User: The target is a pentapeptide repeat-containing protein from Paenibacillaceae.

Target sequence: MRIHTELTLAEFKELLRSGENHFSNIEVIESGELHDYNLDEVVFEECILTLDFSSSTFRKAKVIDSNIKTCIFANANLSNAEFINNSIEHCIFSHADITGITFVQNSRYSSECTLQDLMELVKE

Starting nanobody, numbered sequentially along its chain: QVQLVESGGGLVQAGGSLRLSCAASGFKRDNIIIYWYRQAPGKEREWVAAINLLRGKPEYADSVKGRFTISRDNAKNTVYLQMNSLKPEDTAVYYCYVSLRDDYWGQGTQVTVSA

Predicted starting complex, target first:
């Protein structure tokens, strides 16, 4: 069993405000909203997130080996981001900008969610 | 403490119906996906259906679409799996499951569909 560092939403927001952009092995233990945040070049690695990132930017961000089920990226800028080996059940990607995205080895319900699947999710 | 308790399994003839229940409690947050999995003898567990407790968005494996319906009753902390048009290949132990920090599995309930 892997032990994650637990953060409240408020603690996570404070780390972002302070300039932290590399998060390994954390869990944000609350659902909540981070609308219109600048998360460009953020790194999430082995994290657990259930957050609403609508209209936020993730240009060149890396989301790797993470459980991001239920996260919302509606209208987000995901250009040139990397989403690698994540679980993404019930994520929302409606109207996200996925130009140049690397999207590999992501899973929904134990099956691969491909880049072509993502291109359909964006249209919803 | 997370607890998942399945009920409603049994023996039914092909073409029949059965409703499974999963009493689910002990969660600290509301944006949680509850899954049904099943495992037939000699096979790996396979995903059947899932529903988000907050948003209610059901999703289904292709093999059960149109025949099974997953639903929730948050007042009773219960998730249901309505299984219609049952086939012998639906015979399995059905498990309720949630993945949070850890994986939590129910004890399973046997469904047997006879020809």
């Amino acid at each position: 069993m892997r032990i994650h560092t637990e953060l409240t939403l408020a603690e996570f927001k404070e780390l972002l405000r302070s300039g932290e952009n590399h998060f390994s092995n954390i869990e944000v233990i609350e659902s909540g909203e981070l609308h219109d945040y600048n998360l460009d070049e953020v790194v999430f690695e082995e994290c657990i997130l259930t957050l609403d990132f609508s209209s936020s930017t993730f240009r060149k961000a890396k989301v790797i080996d993470s459980n991001i089920k239920t996260c919302i990226f509606a209208n987000a800028n995901l250009s040139n981001a990397e989403f690698i080996n994540n679980s993404i059940e019930h994520c929302i990607f409606s109207h996200a900008d996925i130009t140049g995205i690397t999207f590999v080895q992501n899973s929904r319900y134990s099956s691969e969610c491909t880049l072509q699947d993502l291109m359909e999710l964006v249209k919803e | 403490q997370v607890q998942l308790v399945e009920s409603g399994g049994g023996l039914v003839q092909a073409g029949g119906s059965l409703r499974l229940s999963c009493a689910a409690s002990g969660f600290k947050r509301d944006n949680i996906i509850i899954y049904w999995y099943r495992q037939a003898p000699g096979k790996e567990r396979e995903w059947v259906a899932a529903i988000n407790l907050l948003r209610g968005k059901p999703e289904y494996a292709d093999s059960v679409k149109g025949r099974f319906t997953i639903s929730r009753d948050n007042a009773k902390n219960t998730v249901y799996l309505q299984m219609n048009s049952l086939k012998p290949e639906d015979t399995a132990v059905y498990y309720c499951y949630v993945s949070l920090r850890d994986d939590y599995w129910g004890q399973g309930t046997q469904v047997t569909v006879s020809a």

All structures and binding outcomes here are computed predictions, not measurements.

What happens with glutamine in place of Asn31, aspartate in place of Glu59 and asparagine in place of Arg101 in the binder?

Reply: Predicted binding is reduced, so the starting design stays. In that design, binder Asn31 hydrogen-bonds to target Thr70, Glu59 forms a salt bridge with target Arg108, and Arg101 pairs with target Glu6 and Glu27. The variant cannot be placed reliably on the target. Disrupted charge pairs may be responsible, but the three swaps cannot be judged separately.

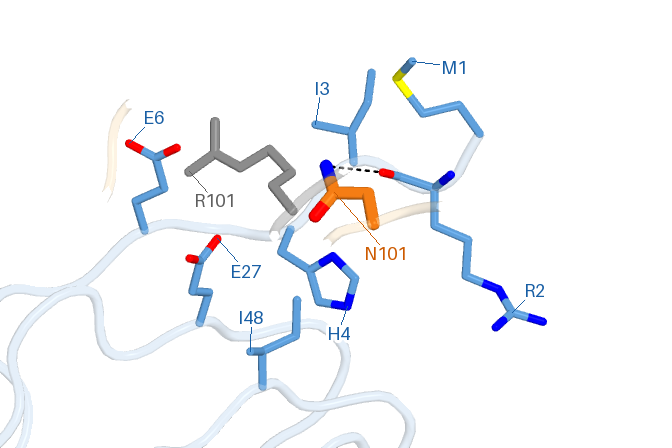
Asparagine (orange) in place of binder Arg101 (gray), with target residues in blue, including Glu6 and Glu27. Throughout, dashed lines are the polar contacts of just the one model drawn; a bond that most other predictions lack is treated as absent in the text.

User: What about glutamate in place of Tyr35?

Reply: Predicted binding is improved, making this the best design so far. The CDR1 tyrosine hydrogen-bonds to target Lys69 and Glu89 and rests against Tyr109. Glutamate keeps the Tyr109 contact and forms a salt bridge with Lys69, which apparently outweighs sitting near the negative Glu89. Binder Ser99 also gains a backbone hydrogen bond to target Asn67.

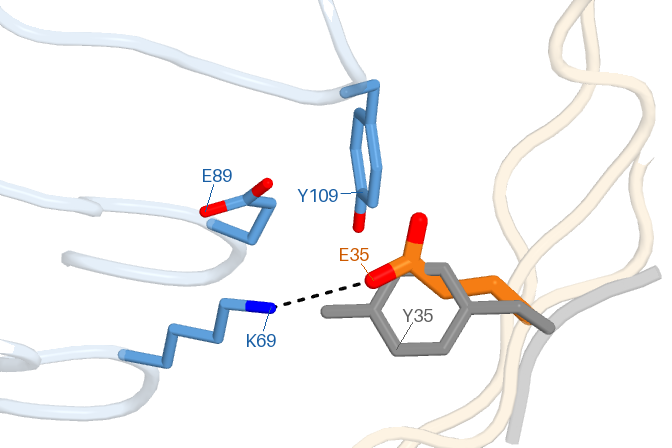
Glutamate in place of binder Tyr35, with target Lys69, Glu89 and Tyr109.

User: And glycine in place of Asn31, with isoleucine in place of Leu54?

Reply: Predicted binding is essentially unchanged, and neither swap is kept. Glycine gives up hydrogen bonds to target Thr50 and Thr70, while the CDR2 isoleucine only grazes target Ser31, replacing a leucine with no lasting contact. Binder Asp30 gains hydrogen bonds to that serine, which may offset the loss.

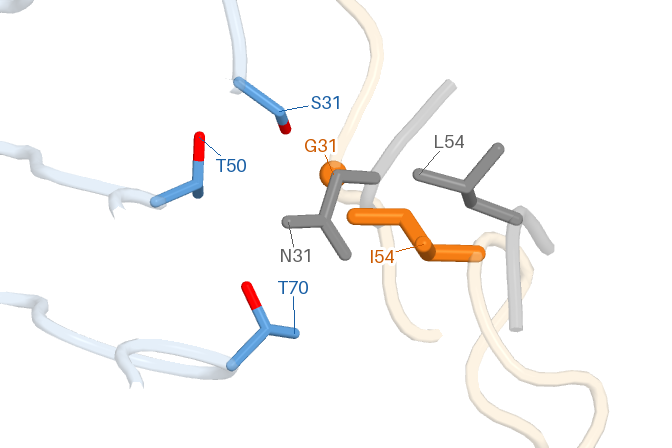
Glycine in place of binder Asn31 and isoleucine in place of Leu54, with target Ser31, Thr50 and Thr70.

User: How does tryptophan in place of Glu59 fare?

Reply: This variant is predicted to bind much more weakly and is set aside. The CDR2 glutamate lies against target His90, pairs with Arg108 and hydrogen-bonds to Tyr109. No dependable bound arrangement emerges with tryptophan, whose neutral ring cannot make the salt bridge and may be too bulky here.

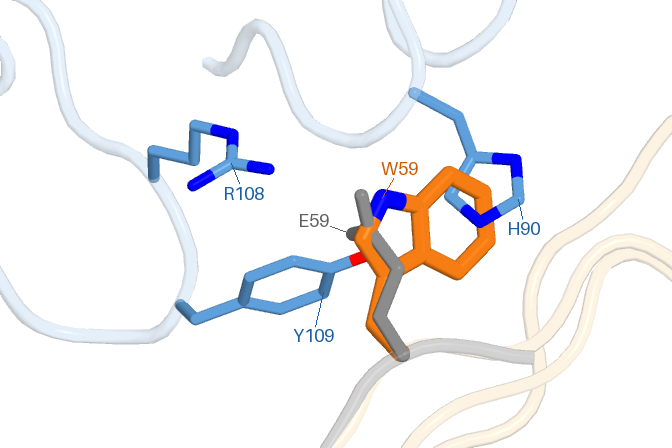
Tryptophan in place of binder Glu59, laid onto the earlier design's pose, with target His90, Arg108 and Tyr109.

User: What does asparagine in place of Ile33 do?

Reply: Predicted binding is far weaker, so isoleucine stays. This CDR1 side chain nestles against target Lys69, Thr70, Glu89 and His90, whereas the variant's placement is uncertain. Even polar residues offer carbon surfaces for packing, and these probably suit a hydrophobic partner better than an amide that must shed water.

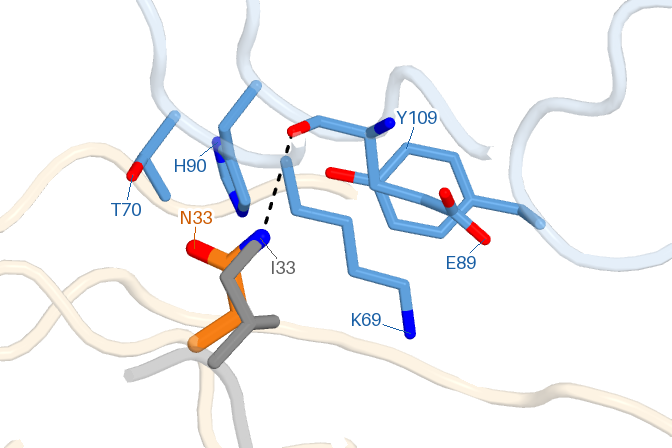
Asparagine in place of binder Ile33, with target Lys69, Thr70, Glu89 and His90.

User: What about serine in place of Asp30 and arginine in place of Lys57?

Reply: Predicted binding is stronger, and both swaps carry forward. In CDR2, arginine keeps the lysine's backbone hydrogen bond and packing with target His90 and also reaches Ile92. Binder position 30 has little contact before or after. Other interactions shift too: binder Ser99 gains a hydrogen bond to target Lys69, while binder Lys28 loses its salt bridge with target Glu6. Neither swap can take sole credit.

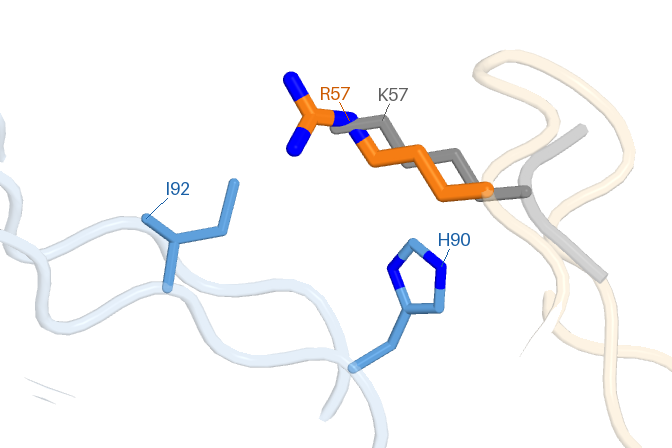
Arginine in place of binder Lys57, with target His90 and Ile92.

User: And asparagine in place of Arg55, glutamine in place of Arg57 and arginine in place of Leu100?

Reply: Predicted binding is greatly reduced, and the variant is dropped. Binder position 55 loses its hydrogen bond to the backbone of target Thr70, and position 57 no longer reaches target Ile92. Position 100, in CDR3, keeps its backbone bond to target Asn67, but neighbouring Arg101 loses its pairing with target Glu6. Any of these losses could contribute.

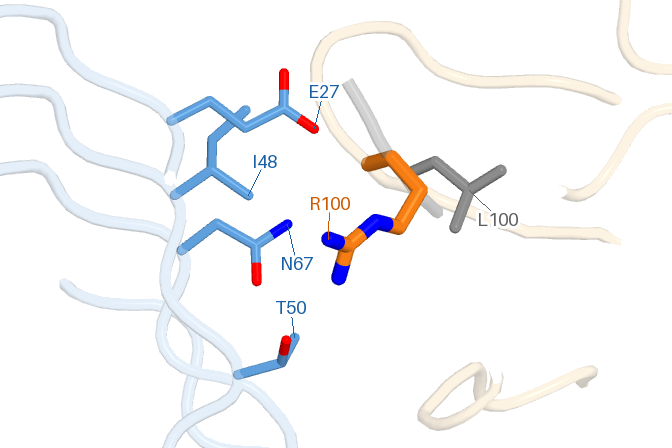
Arginine in place of binder Leu100, with target Glu27, Ile48, Thr50 and Asn67.

User: What happens with leucine in place of Ile32?

Reply: The variant is predicted to bind more weakly, so Ile32 remains. Neither side chain touches the target consistently, and binder Arg29 even gains a hydrogen bond to target Thr50, so the contacts do not explain the result. An effect on the shape of CDR1 is possible.

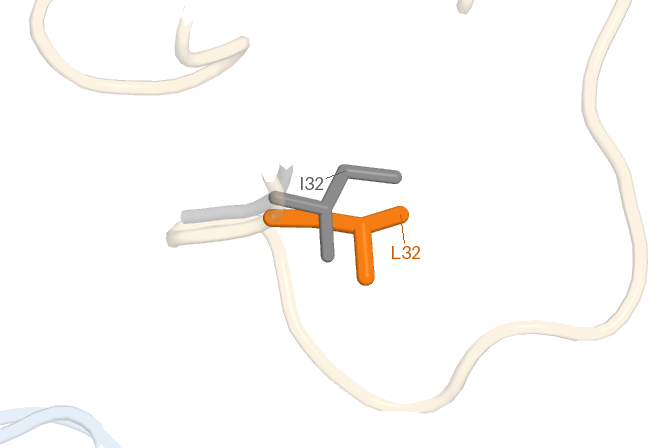
Leucine in place of binder Ile32, with no target residue near enough to draw.

User: How about leucine in place of Ile33, aspartate in place of Ser99 and arginine in place of Leu100?

Reply: Predicted binding is improved, and all three join the best design so far. Binder Asp99 turns a hydrogen bond with target Lys69 into a salt bridge, and binder Glu35 pairs with that lysine too. Arg100 keeps its backbone bond to target Asn67 while adding a salt bridge with target Glu27 and packing against Ile48. Leu33 contacts fewer residues than isoleucine but retains target Glu89 and His90.

Better charge matching is a plausible reason, though no swap is isolated. Arg100 also appears in the earlier variant with much weaker predicted binding, so a discarded combination does not rule out its members.

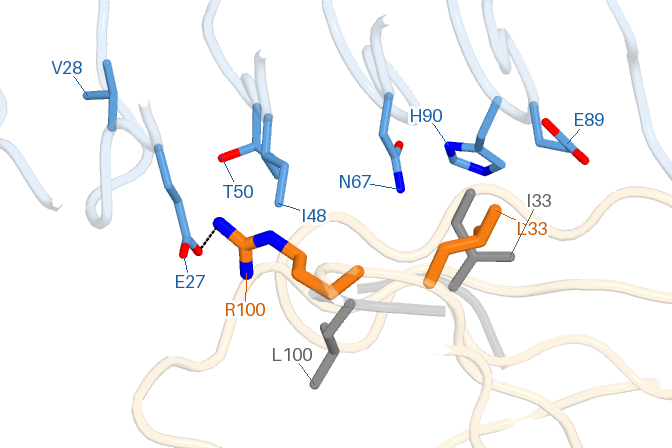
Leucine in place of binder Ile33 and arginine in place of Leu100, with target residues including Glu27, Ile48, Glu89 and His90.

User: What about threonine in place of Glu35 and glutamine in place of Gly56?

Reply: Predicted binding is weaker, and neither is kept. Threonine still touches target Tyr109 but cannot form the salt bridge with Lys69, a likely cost. In CDR2, glycine only brushes target His90 and glutamine finds no stable partner, though replacing glycine might also strain the loop.

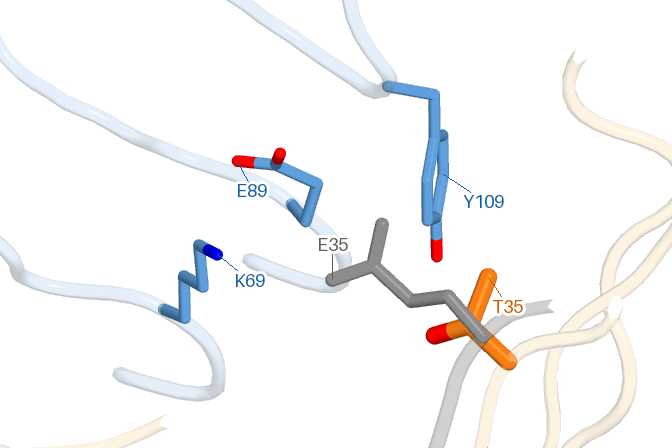
Threonine in place of binder Glu35, with target Lys69, Glu89 and Tyr109.

User: And phenylalanine in place of both Arg57 and Glu59?

Reply: Predicted binding is sharply reduced, so both charged residues stay. Binder Arg57 hydrogen-bonds to target His90, and Glu59 engages target Arg108 and Tyr109. The variant has no trustworthy modelled position, but phenylalanine side chains cannot supply those polar bonds. As with tryptophan, losing the acid at 59 may be much of the problem.

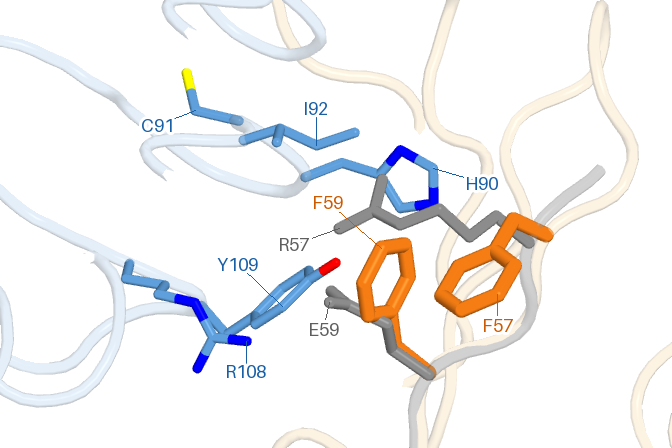
Phenylalanine in place of binder Arg57 and Glu59, laid onto the earlier design's pose, with target His90, Ile92, Arg108 and Tyr109.

User: What does isoleucine in place of Arg57 do alone?

Reply: Predicted binding is about unchanged, and arginine is retained. Isoleucine keeps the backbone hydrogen bond and packing with target His90 but loses the side-chain bonds and the contact with target Ile92. Binder Leu33 gains packing against target Thr70 and Tyr109, while a few polar contacts disappear elsewhere. The arginine side chain therefore seems dispensable.

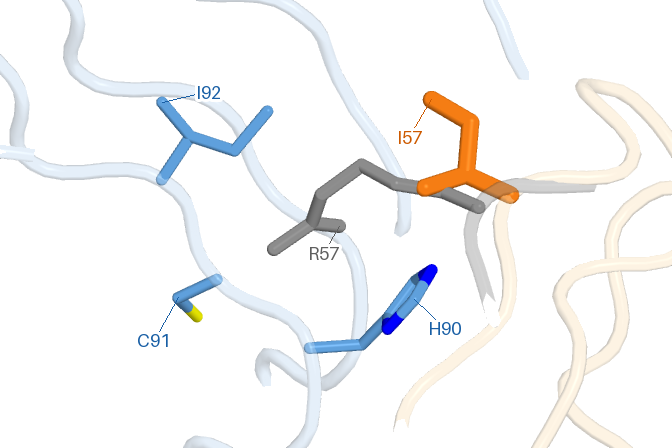
Isoleucine in place of binder Arg57, with target His90, Cys91 and Ile92.

User: How about asparagine in place of Arg29, isoleucine in place of Leu33 and phenylalanine in place of Ala50?

Reply: This variant is predicted to bind far more weakly and is discarded. Its contacts cannot be modelled with confidence. Beforehand, Arg29 in CDR1 pairs with target Glu27, and Ala50 in CDR2 sits against target Tyr109. Lost charge or crowding by the new ring seems a likelier cause than Ile33, which earlier designs accommodate.

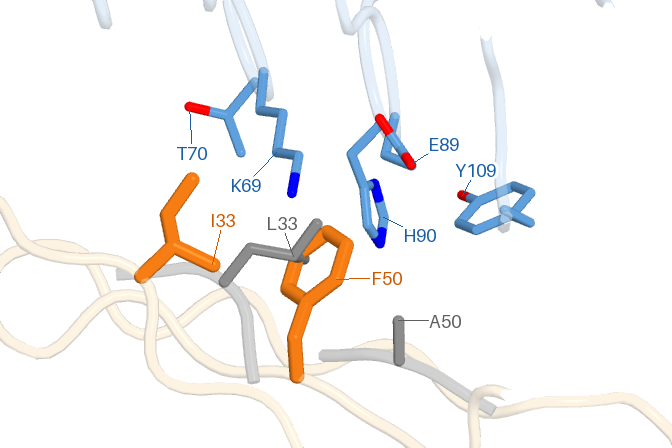
Isoleucine in place of binder Leu33 and phenylalanine in place of Ala50, with target residues including Glu89, His90 and Tyr109.

User: What happens with lysine in place of Arg29 and aspartate in place of Glu35?

Reply: Predicted binding is much weaker, so neither carries forward. Lysine touches target Glu30 but loses arginine's salt bridge with Glu27 and its hydrogen bond to the backbone of target Ile29. Aspartate, one carbon shorter than glutamate, loses the pairing with target Lys69 and hardly reaches Tyr109. Both swaps preserve charge, suggesting that reach and shape matter at one or both sites.

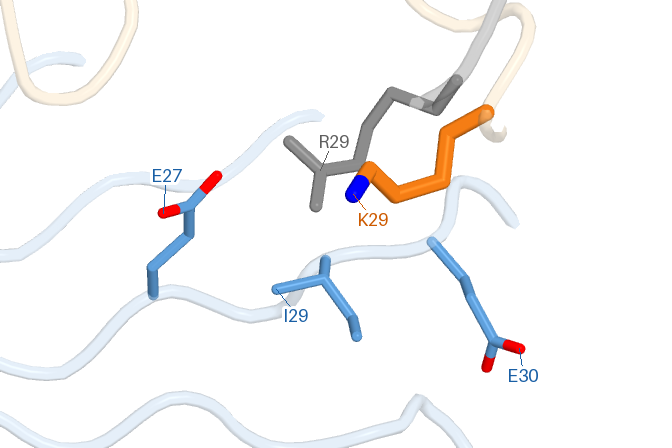
Lysine in place of binder Arg29, with target Glu27, Ile29 and Glu30.

User: And histidine in place of Asn52?

Reply: The variant is predicted to bind more tightly and becomes the best design so far. The CDR2 asparagine only skims target Thr70 and His90, whereas histidine packs against Thr70. Its ring probably fills the space better, enough to outweigh a lost hydrogen bond between binder Tyr37 and target Ser110.

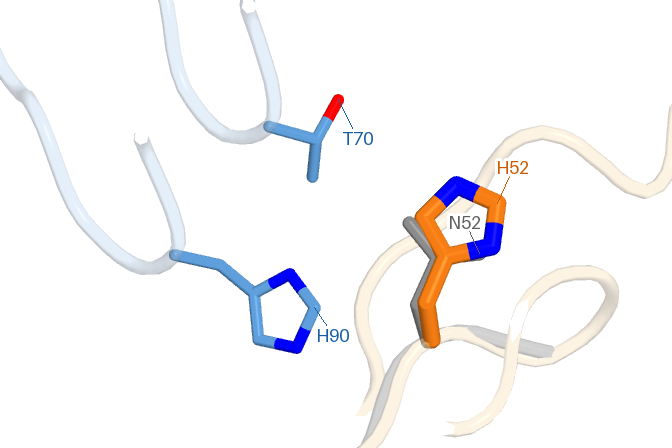
Histidine in place of binder Asn52, with target Thr70 and His90.

User: What about phenylalanine in place of Arg29 and lysine in place of Arg57?

Reply: Predicted binding is greatly reduced, and both arginines stay. In the best design so far, binder Arg29 pairs with target Glu30 and hydrogen-bonds to the backbone of target Ile29, which phenylalanine merely grazes. Lys57 still lies against target His90 but loses the hydrogen bonds and the Ile92 contact. Since position 57 tolerates isoleucine, losing Arg29 is the likelier cause, though it is not tested alone.

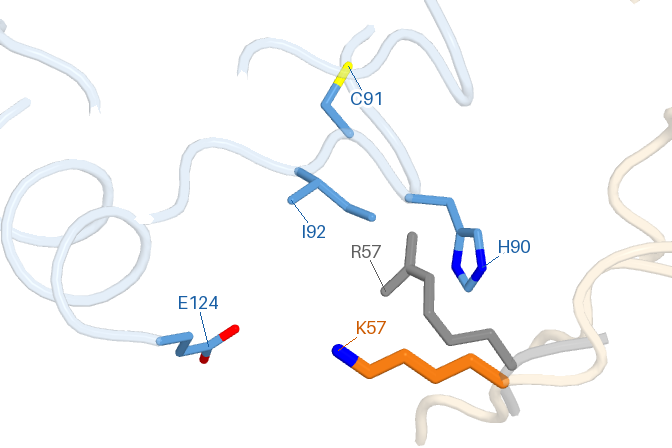
Lysine in place of binder Arg57, with target His90, Cys91, Ile92 and Glu124.

User: Which design is best overall, and what does this target want from a binder?

Reply: The best is the variant that introduces His52: QVQLVESGGGLVQAGGSLRLSCAASGFKRSNILIEWYRQAPGKEREWVAAIHLLRGRPEYADSVKGRFTISRDNAKNTVYLQMNSLKPEDTAVYYCYVDRRDDYWGQGTQVTVSA

It differs from the start by Ser30, Leu33, Glu35, His52, Arg57, Asp99 and Arg100. Its predicted binding is far stronger, and its interface is modelled with confidence.

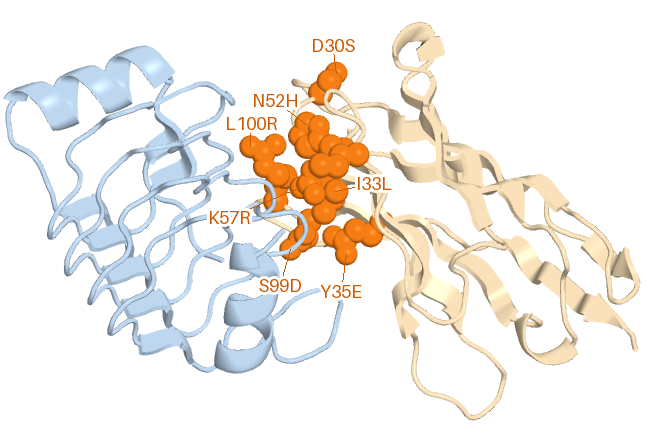
The whole final complex, with the target pale blue, the binder pale orange and side chains that differ from the start as orange spheres.

The predictions favor matching the target's charges patch by patch. Binder arginines at 29, 100 and 101 meet the acidic surface formed by target Glu6, Glu27 and Glu30. Binder Glu35 and Asp99 share target Lys69, while binder Glu59 pairs with target Arg108 and hydrogen-bonds to Tyr109.

Between those charges, the predictions favor close packing: leucine or isoleucine at binder position 33 against target Glu89 and His90, and histidine at 52 against target Thr70. Binder Trp47 and Ala50 rest on target Tyr109, and binder Arg55 bonds to the backbone of target Thr70. Position 57 accepts arginine or isoleucine, both keeping a backbone bond to target His90.

Single swaps argue against asparagine at 33, tryptophan at 59 and leucine at 32, even though position 32 has no steady contact with the target. Combined swaps suggest, less certainly, avoiding a shorter side chain than glutamate at 35, a bulky ring at 50, and the loss of arginine at 29, 55 or 101.